Mutations in a minibinder against an ANTAR domain-containing protein

The target was an ANTAR domain-containing protein.

Target sequence: MELDQSGAAGAEVSVEERAEEQKLIRRLQLMMNMVMQVIAQDASLTVDDASQMIADSRKAALAMFPGKELAYDLIWKPRFQRLMRERFRIM

Starting binder sequence: LEGDKAFLIAAIADPNLTNQDVRKLLRKMLRLAANAVEELKEGGVSEERKKELRDFMDFLGEQIMKLMPRMKEAQKKEALEEATGVPN

Backbone model:
């Protein structure tokens, strides 16, 4: 019986698979940090441009980690919301 | 992939990148990364293509690391120009 919970030690995750996932996580963190720096520092950025960049960032993050909407909304969404309020004084 | 790599290498090498250029390049790289990962996770993708996509993701990470200081260098160049103040 092939179990739906993955019975093998390491839960079917090899060392190579874990390493690839960690690289993807690092890439996501780099991308999100760069987006936040652009929003904080680019004086010419409009609220519409910043909103589009945030939307693109969420789309990319969820493409990289399908089904991780809750994790994204807990980690990155509040950071972007605070940055937008501070930069553009929006609610 | 190869055309996107050539474009990004040339664009990031441009000594006159503006903040607007940085923003456009970052948005392009986000879109490319999302598309690459979506294809990588599809069924029926050859192992050869998977390697190309993973290599492309590594390339994008490298370009983002290069792009970050380019945004900051404009401030340093402006500060240096202000400090010297002398036209040649």
């Amino acid at each position: 019986m092939e179990l739906d919970q993955s019975g093998a030690a390491g839960a079917e995750v090899s060392v190579e698979e874990r390493a690839e996932e960690q690289k993807l996580i690092r890439r996501l963190q780099l991308m999100m940090n760069m987006v936040m720096q652009v929003i904080a520092q680019d004086a010419s950025l409009t609220v519409d441009d910043a909103s589009q960049m945030i939307a693109d960032s969420r789309k990319a993050a969820l493409a990289m980690f399908p089904g991780k909407e809750l994790a994204y909304d807990l980690i990155w969404k509040p950071r972007f919301q605070r940055l937008m309020r501070e930069r553009f004084r929006i609610m | 992939l190869e055309g996107d790599k050539a474009f990004l290498i040339a664009a990031i090498a441009d000594p006159n990148l503006t903040n607007q250029d940085v923003r456009k390049l970052l948005r392009k790289m986000l879109r490319l990364a999302a598309n690459a990962v979506e294809e990588l996770k599809e069924g029926g993708v050859s192992e050869e293509r998977k390697k190309e996509l993973r290599d492309f993701m590594d390339f994008l990470g490298e370009q983002i690391m290069k792009l970050m200081p380019r945004m900051k260098e404009a401030q340093k160049k402006e500060a240096l120009e202000e400090a010297t103040g002398v036209p040649n």

All structures, and all judgments of whether a mutation strengthened, weakened or preserved binding, were computed rather than measured.

Round 1. R27H was best called neutral for predicted binding. In the starting design, Arg27 on binder helix 2 lay against the target's Gln52 and Met53 and formed a salt bridge with its Asp56. The shorter, largely uncharged histidine kept only the Met53 contact, and binder Arg23 lost its bridge to target Asp49. However, binder Arg31 took over the pairing with Asp56, which may have offset these losses. The starting sequence remained the working design.

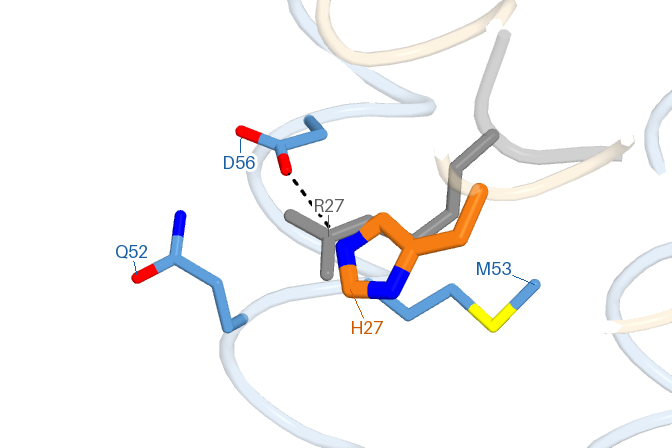
R27H with target Gln52, Met53 and Asp56, showing the old side chain in gray, the new one in orange and the target's residues in blue. The close-ups each come from a single predicted structure, whose polar contacts are dashed; a bond that most other predictions lack is treated as absent in the text.

Round 2. M68A was predicted to improve binding greatly. Met68 on binder helix 3 had rested on target Met34. With alanine there, the binder shifted its pose, and the small side chain touched both Leu30 and Met34 of the target. On helix 2, Arg23 left the target's Leu45, Asp49 and Met53 for Asp42, while Arg27 picked up Leu45 and Asp49. Removing bulk plausibly let both helices settle into a better fit. M68A entered the working design.

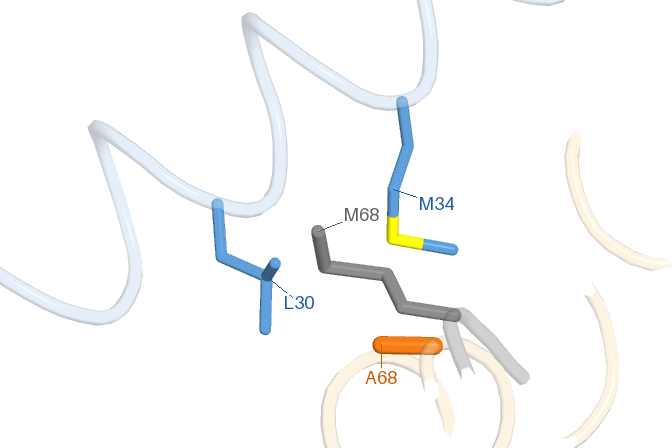
M68A with target Leu30 and Met34, the old binder laid onto the new pose.

Round 3. After L26V, modelled binding moved sharply downward. Leu26 on binder helix 2 had reached a hydrophobic patch made of the target's Met34, Val35 and Met53. Valine lost Val35, the pose shifted, and binder Arg31 parted from target Gln52 and Asp56. In this version of the binder, leucine's extra reach seems to have helped hold the helix in place. The mutation was dropped.

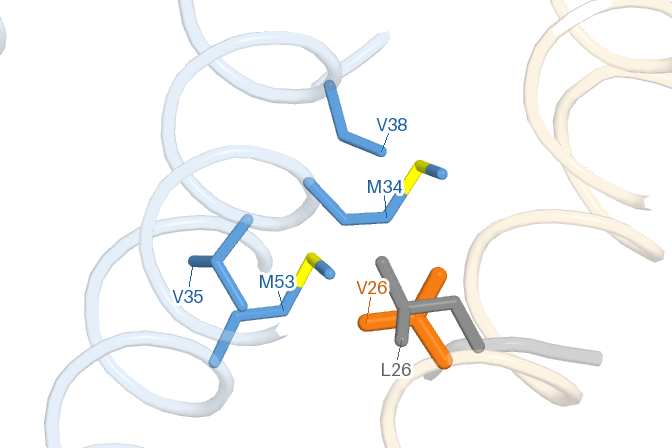
L26V with target Met34, Val35, Val38 and Met53.

Round 4. Against the working design, E38D/I64F won on predicted binding. Aspartate at binder position 38 preserved the salt bridge that glutamate had made with target Lys59. On helix 3, Phe64 covered the target's Met31 and Met34, as isoleucine had. Nearby, binder Leu26 gained target Val38, and binder Leu30 gained target Val35 and Met53. An aromatic ring generally sits well against flexible methionines, but neither mutation was tested alone, so the gain could not be assigned to either. Both were carried forward.

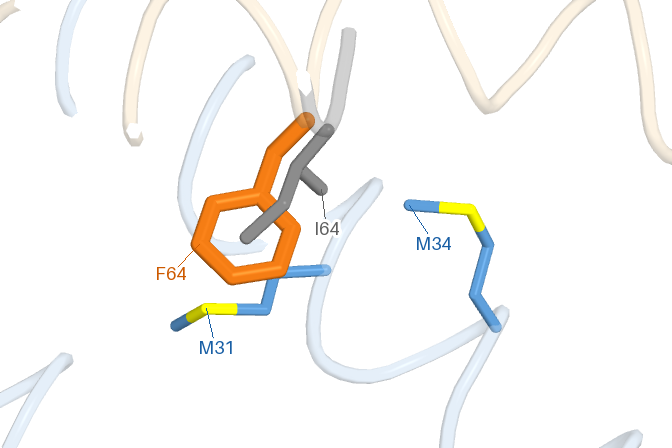
I64F with target Met31 and Met34.

Round 5. In the model, M71R made the binder less sticky toward the target. Met71 on helix 3 had leaned on target Met34. Arginine instead formed hydrogen bonds with the target's Gln37 and Gln41, while binder Ala68 lost touch with Met34 and binder Gln75 lost its own hydrogen bond to Gln37. The new polar contacts, which must compete with water, apparently did not repay what was given up. Met71 was retained.

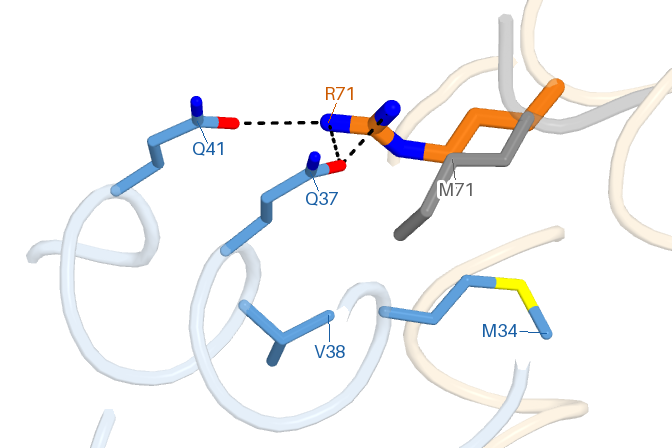
M71R with target Met34, Gln37, Val38 and Gln41.

Round 6. N19L/R23Q counted as neutral for predicted binding. Binder position 19 had no lasting contact with the target as either asparagine or leucine. At position 23, glutamine stayed against the target's Val38 and Asp42 but, lacking a charge, gave up arginine's salt bridge to Asp42. This suggested that the bridge contributed little as long as the packing remained, although the paired mutation left some uncertainty. Neither change was kept.

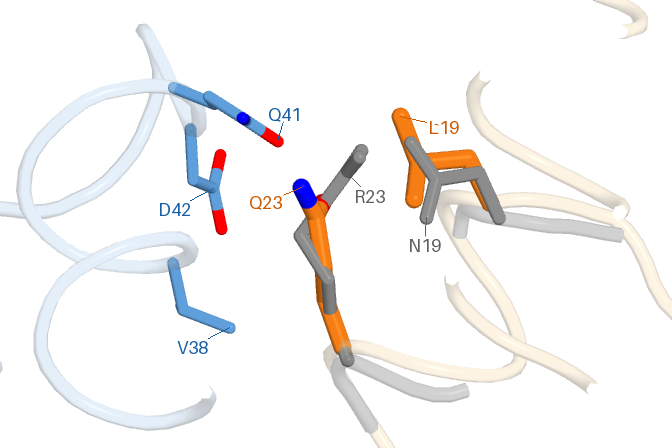
N19L/R23Q with target Val38, Gln41 and Asp42.

Round 7. R31L was predicted to impair binding. Arg31 on binder helix 2 had lain along the target's Gln52 and Asp56, pairing its positive charge with the aspartate. Leucine only grazed Asp56. A hydrocarbon side chain offers a carboxylate neither charge nor hydrogen bonds, which probably made it a poor match for this polar part of the target. The working design kept Arg31.

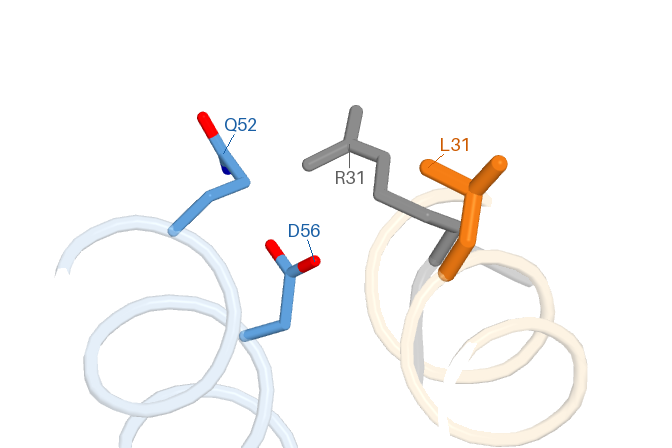
R31L with target Gln52 and Asp56.

Round 8. With L30K/F64Y, computed binding fell steeply, and the binder could no longer be placed reliably on the target. Binder Leu30 had nestled among the target's Met31, Val35, Met53 and Ser57, and binder Phe64 had covered Met31 and Met34. Lysine would bring a charge into this largely nonpolar region and tyrosine a hydroxyl, both costly to bury without a partner. Either or both could have caused the loss, and the pair was discarded.

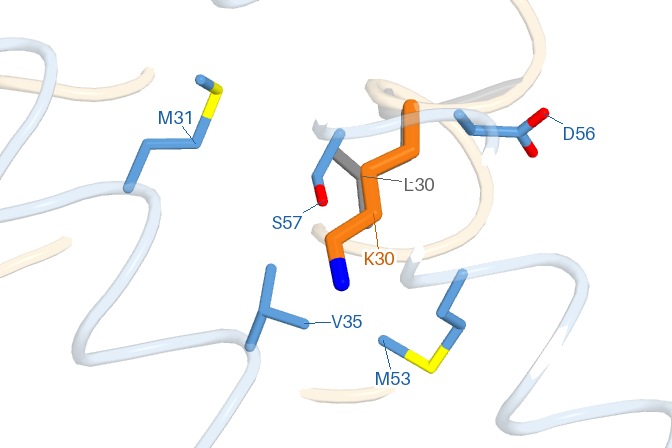
L30K with target Met31, Val35, Met53, Asp56 and Ser57, the variant laid onto the earlier design's pose.

Round 9. R31K roughly tied with the working design on predicted binding. Lysine lost arginine's packing against target Gln52 but kept the salt bridge to target Asp56, and binder Ala34 gained a contact with target Lys59. Set beside the leucine of round 7, this implied that positive charge mattered more at position 31 than the exact shape of the side chain. Arginine stayed.

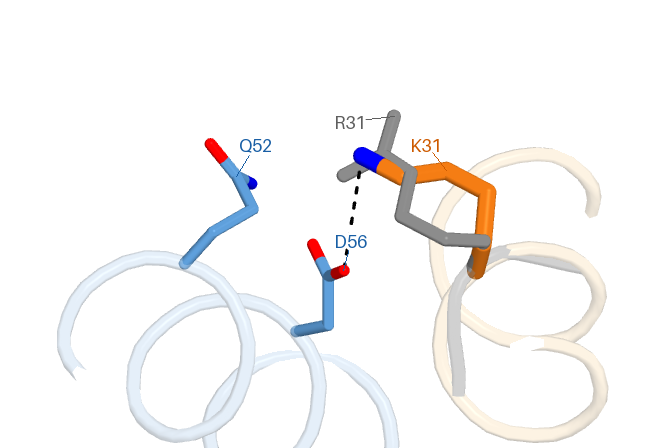
R31K with target Gln52 and Asp56.

Round 10. M71F left the binder with a weaker modelled grip on the target. Phenylalanine kept methionine's contact with target Met34 and extended to Gln37 and Val38. Farther along helix 3, however, binder Asp58 lost its salt bridge to target Arg27, and binder Met65 came away from target Arg26. The rigid ring may have gained local packing at the expense of how the rest of the helix sat. It was not adopted.

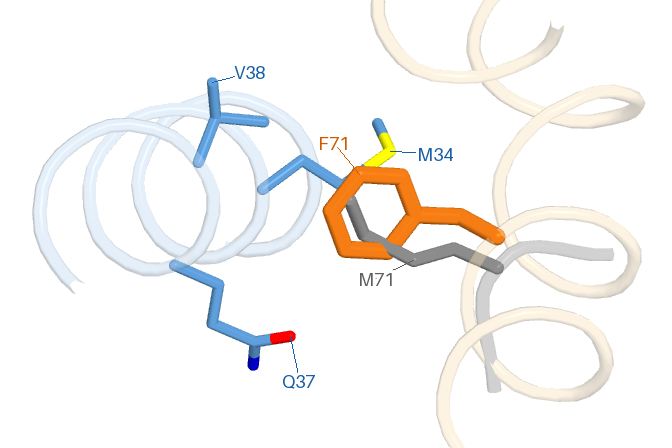
M71F with target Met34, Gln37 and Val38.

Round 11. M65E/M71F came out neutral for predicted binding. Binder Met65 had touched the target's Arg26, Arg27 and Leu30, whereas glutamate concentrated on Arg27 and formed a salt bridge with it. Phe71 again spread over the target's Met34, Gln37 and Val38, and binder Leu26 lost Val38. Because M71F alone had fared worse in the same background, the glutamate appeared to compensate for it. The working design was unchanged.

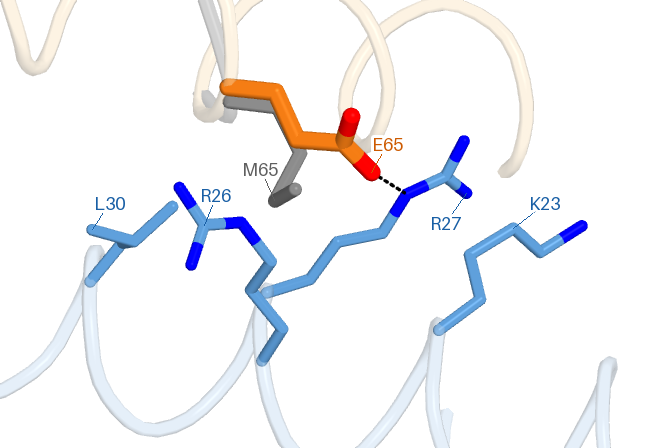
M65E with target Lys23, Arg26, Arg27 and Leu30.

Round 12. N19H/A68D made no appreciable difference to computed binding. Histidine at binder position 19 just brushed target Gln41, where asparagine had made no stable contact. Aspartate at position 68 kept alanine's contact with target Leu30 but lost Met34. A charge beside these nonpolar residues might have been expected to hurt, and the contacts did not explain why it was tolerated. Neither mutation went forward.

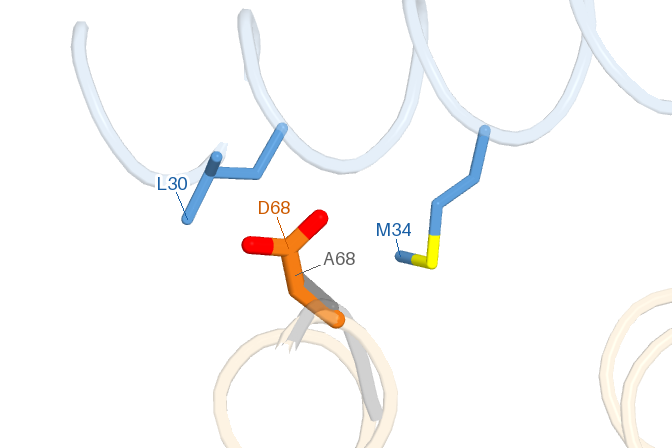
A68D with target Leu30 and Met34.

Round 13. When L26V was tried again, modelled binding moved neither clearly up nor down. Binder Leu26 by then touched the target's Met34, Val35, Val38 and Met53, of which valine kept Met34 and Val38. Its neighbors rearranged, with binder Arg27 leaving target Asp49 for a salt bridge to Asp42. The same mutation had caused a large predicted loss in round 3, and the backgrounds differed only by E38D/I64F. That pair seems to have made the interface less dependent on leucine's length. Leu26 was retained.

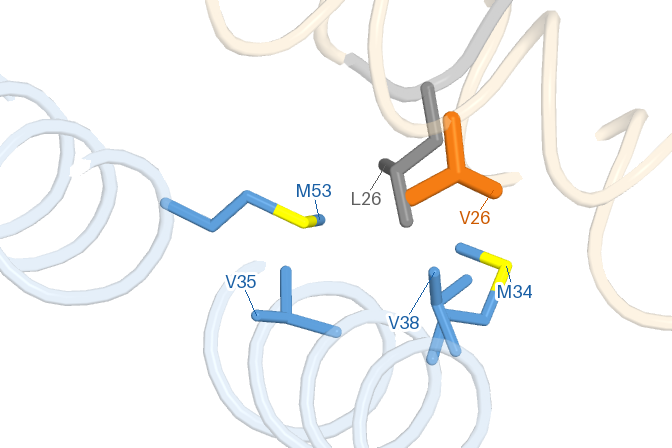
L26V with target Met34, Val35, Val38 and Met53.

Round 14. Against the working design, A34Q lost heavily on predicted binding. Ala34 on binder helix 2 had sat against target Asp56, but the longer glutamine met target Lys59 instead. Contacts loosened along the helix, as the binder's Arg27, Leu30 and Arg31 lost packing with the target's Leu45, Met53 and Asp56, respectively. Alanine probably allowed a close approach that glutamine obstructed, and it stayed in the working design.

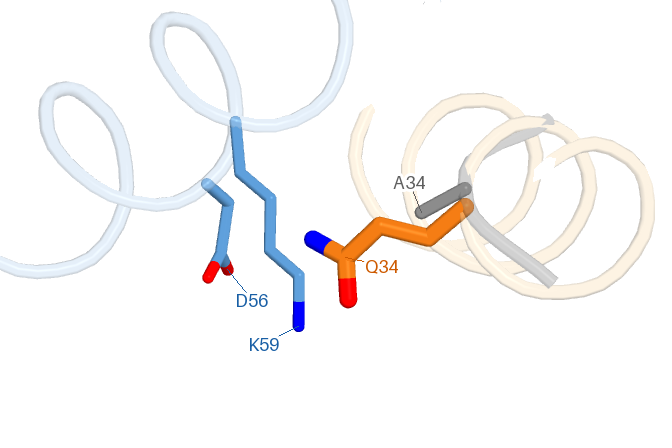
A34Q with target Asp56 and Lys59, the old binder laid onto the new pose.

Round 15. On its own, M65E rendered the binder stickier toward the target in the model. Methionine had only rested against the target's Arg26, Arg27 and Leu30. Glutamate formed salt bridges with both arginines while still lying against Arg27 and Leu30, and binder Met57 gained a contact with target Ala60. Matching this basic patch with a negative charge was the likely benefit, consistent with the compensation in round 11. M65E joined the working design.

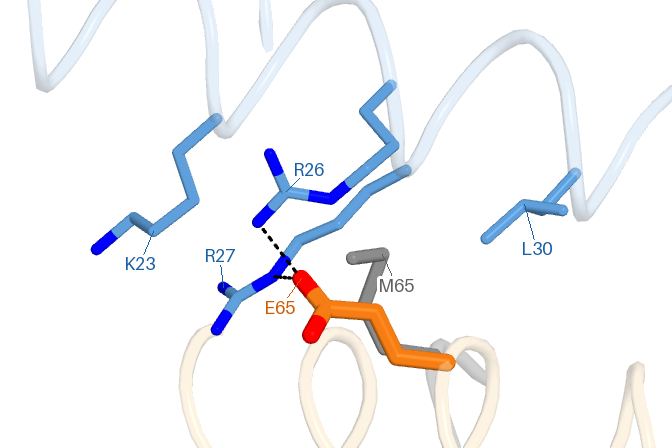
M65E with target Lys23, Arg26, Arg27 and Leu30.

Round 16. E62Q was judged neutral for predicted binding. Position 62 on binder helix 3 only skimmed target Arg27, whether it held glutamate or glutamine. Binder Glu65 lost its bridge to target Arg26 at no evident cost, suggesting that neither that bridge nor the charge at position 62 was essential. The mutation was not kept.

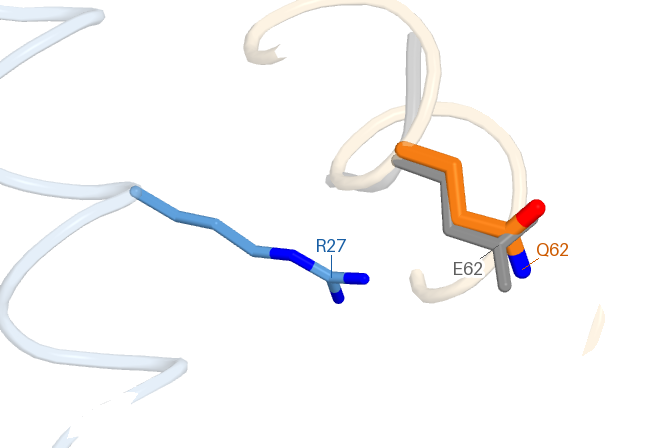
E62Q with target Arg27.

The best design overall was that of round 15, carrying E38D/I64F/M65E/M68A. It was predicted to bind far better than the starting design, and its interface was modelled with confidence.

Final binder sequence: LEGDKAFLIAAIADPNLTNQDVRKLLRKMLRLAANAVDELKEGGVSEERKKELRDFMDFLGEQFEKLAPRMKEAQKKEALEEATGVPN

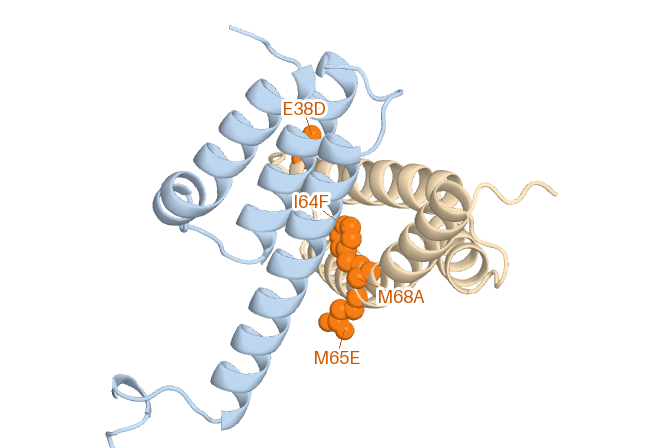
The final complex, with the target in pale blue, the binder in pale orange and the side chains that differ from the start as orange spheres.

For this target, the predictions favored a nonpolar center flanked by complementary charges. The center consisted of binder Leu26, Leu30 and Phe64, which covered the target's Met31, Met34, Val35, Val38 and Met53, with binder Leu67 and Met71 also meeting Met34. On one flank, target Asp56 called for a positive residue at binder position 31, either arginine or lysine, and target Lys59 paired with an acid at position 38. On the other, the target's Lys23, Arg26 and Arg27 suited the acidic side chains of binder Asp58 and Glu65. Alanine was favored at binder positions 34 and 68, presumably because it let the helices approach closely, although aspartate at 68 was tolerated in a double mutant. Binder positions 19, 23, 27 and 62 accepted the substitutions tried.

The predictions argued against longer side chains such as glutamine at binder position 34 or methionine at 68, against leucine at 31, and against making positions 30 and 64 more polar together. Valine at 26 was tolerated only once E38D/I64F was present. At position 71 they preferred methionine to both arginine and phenylalanine, each of which gained contacts locally while losing others along the helix.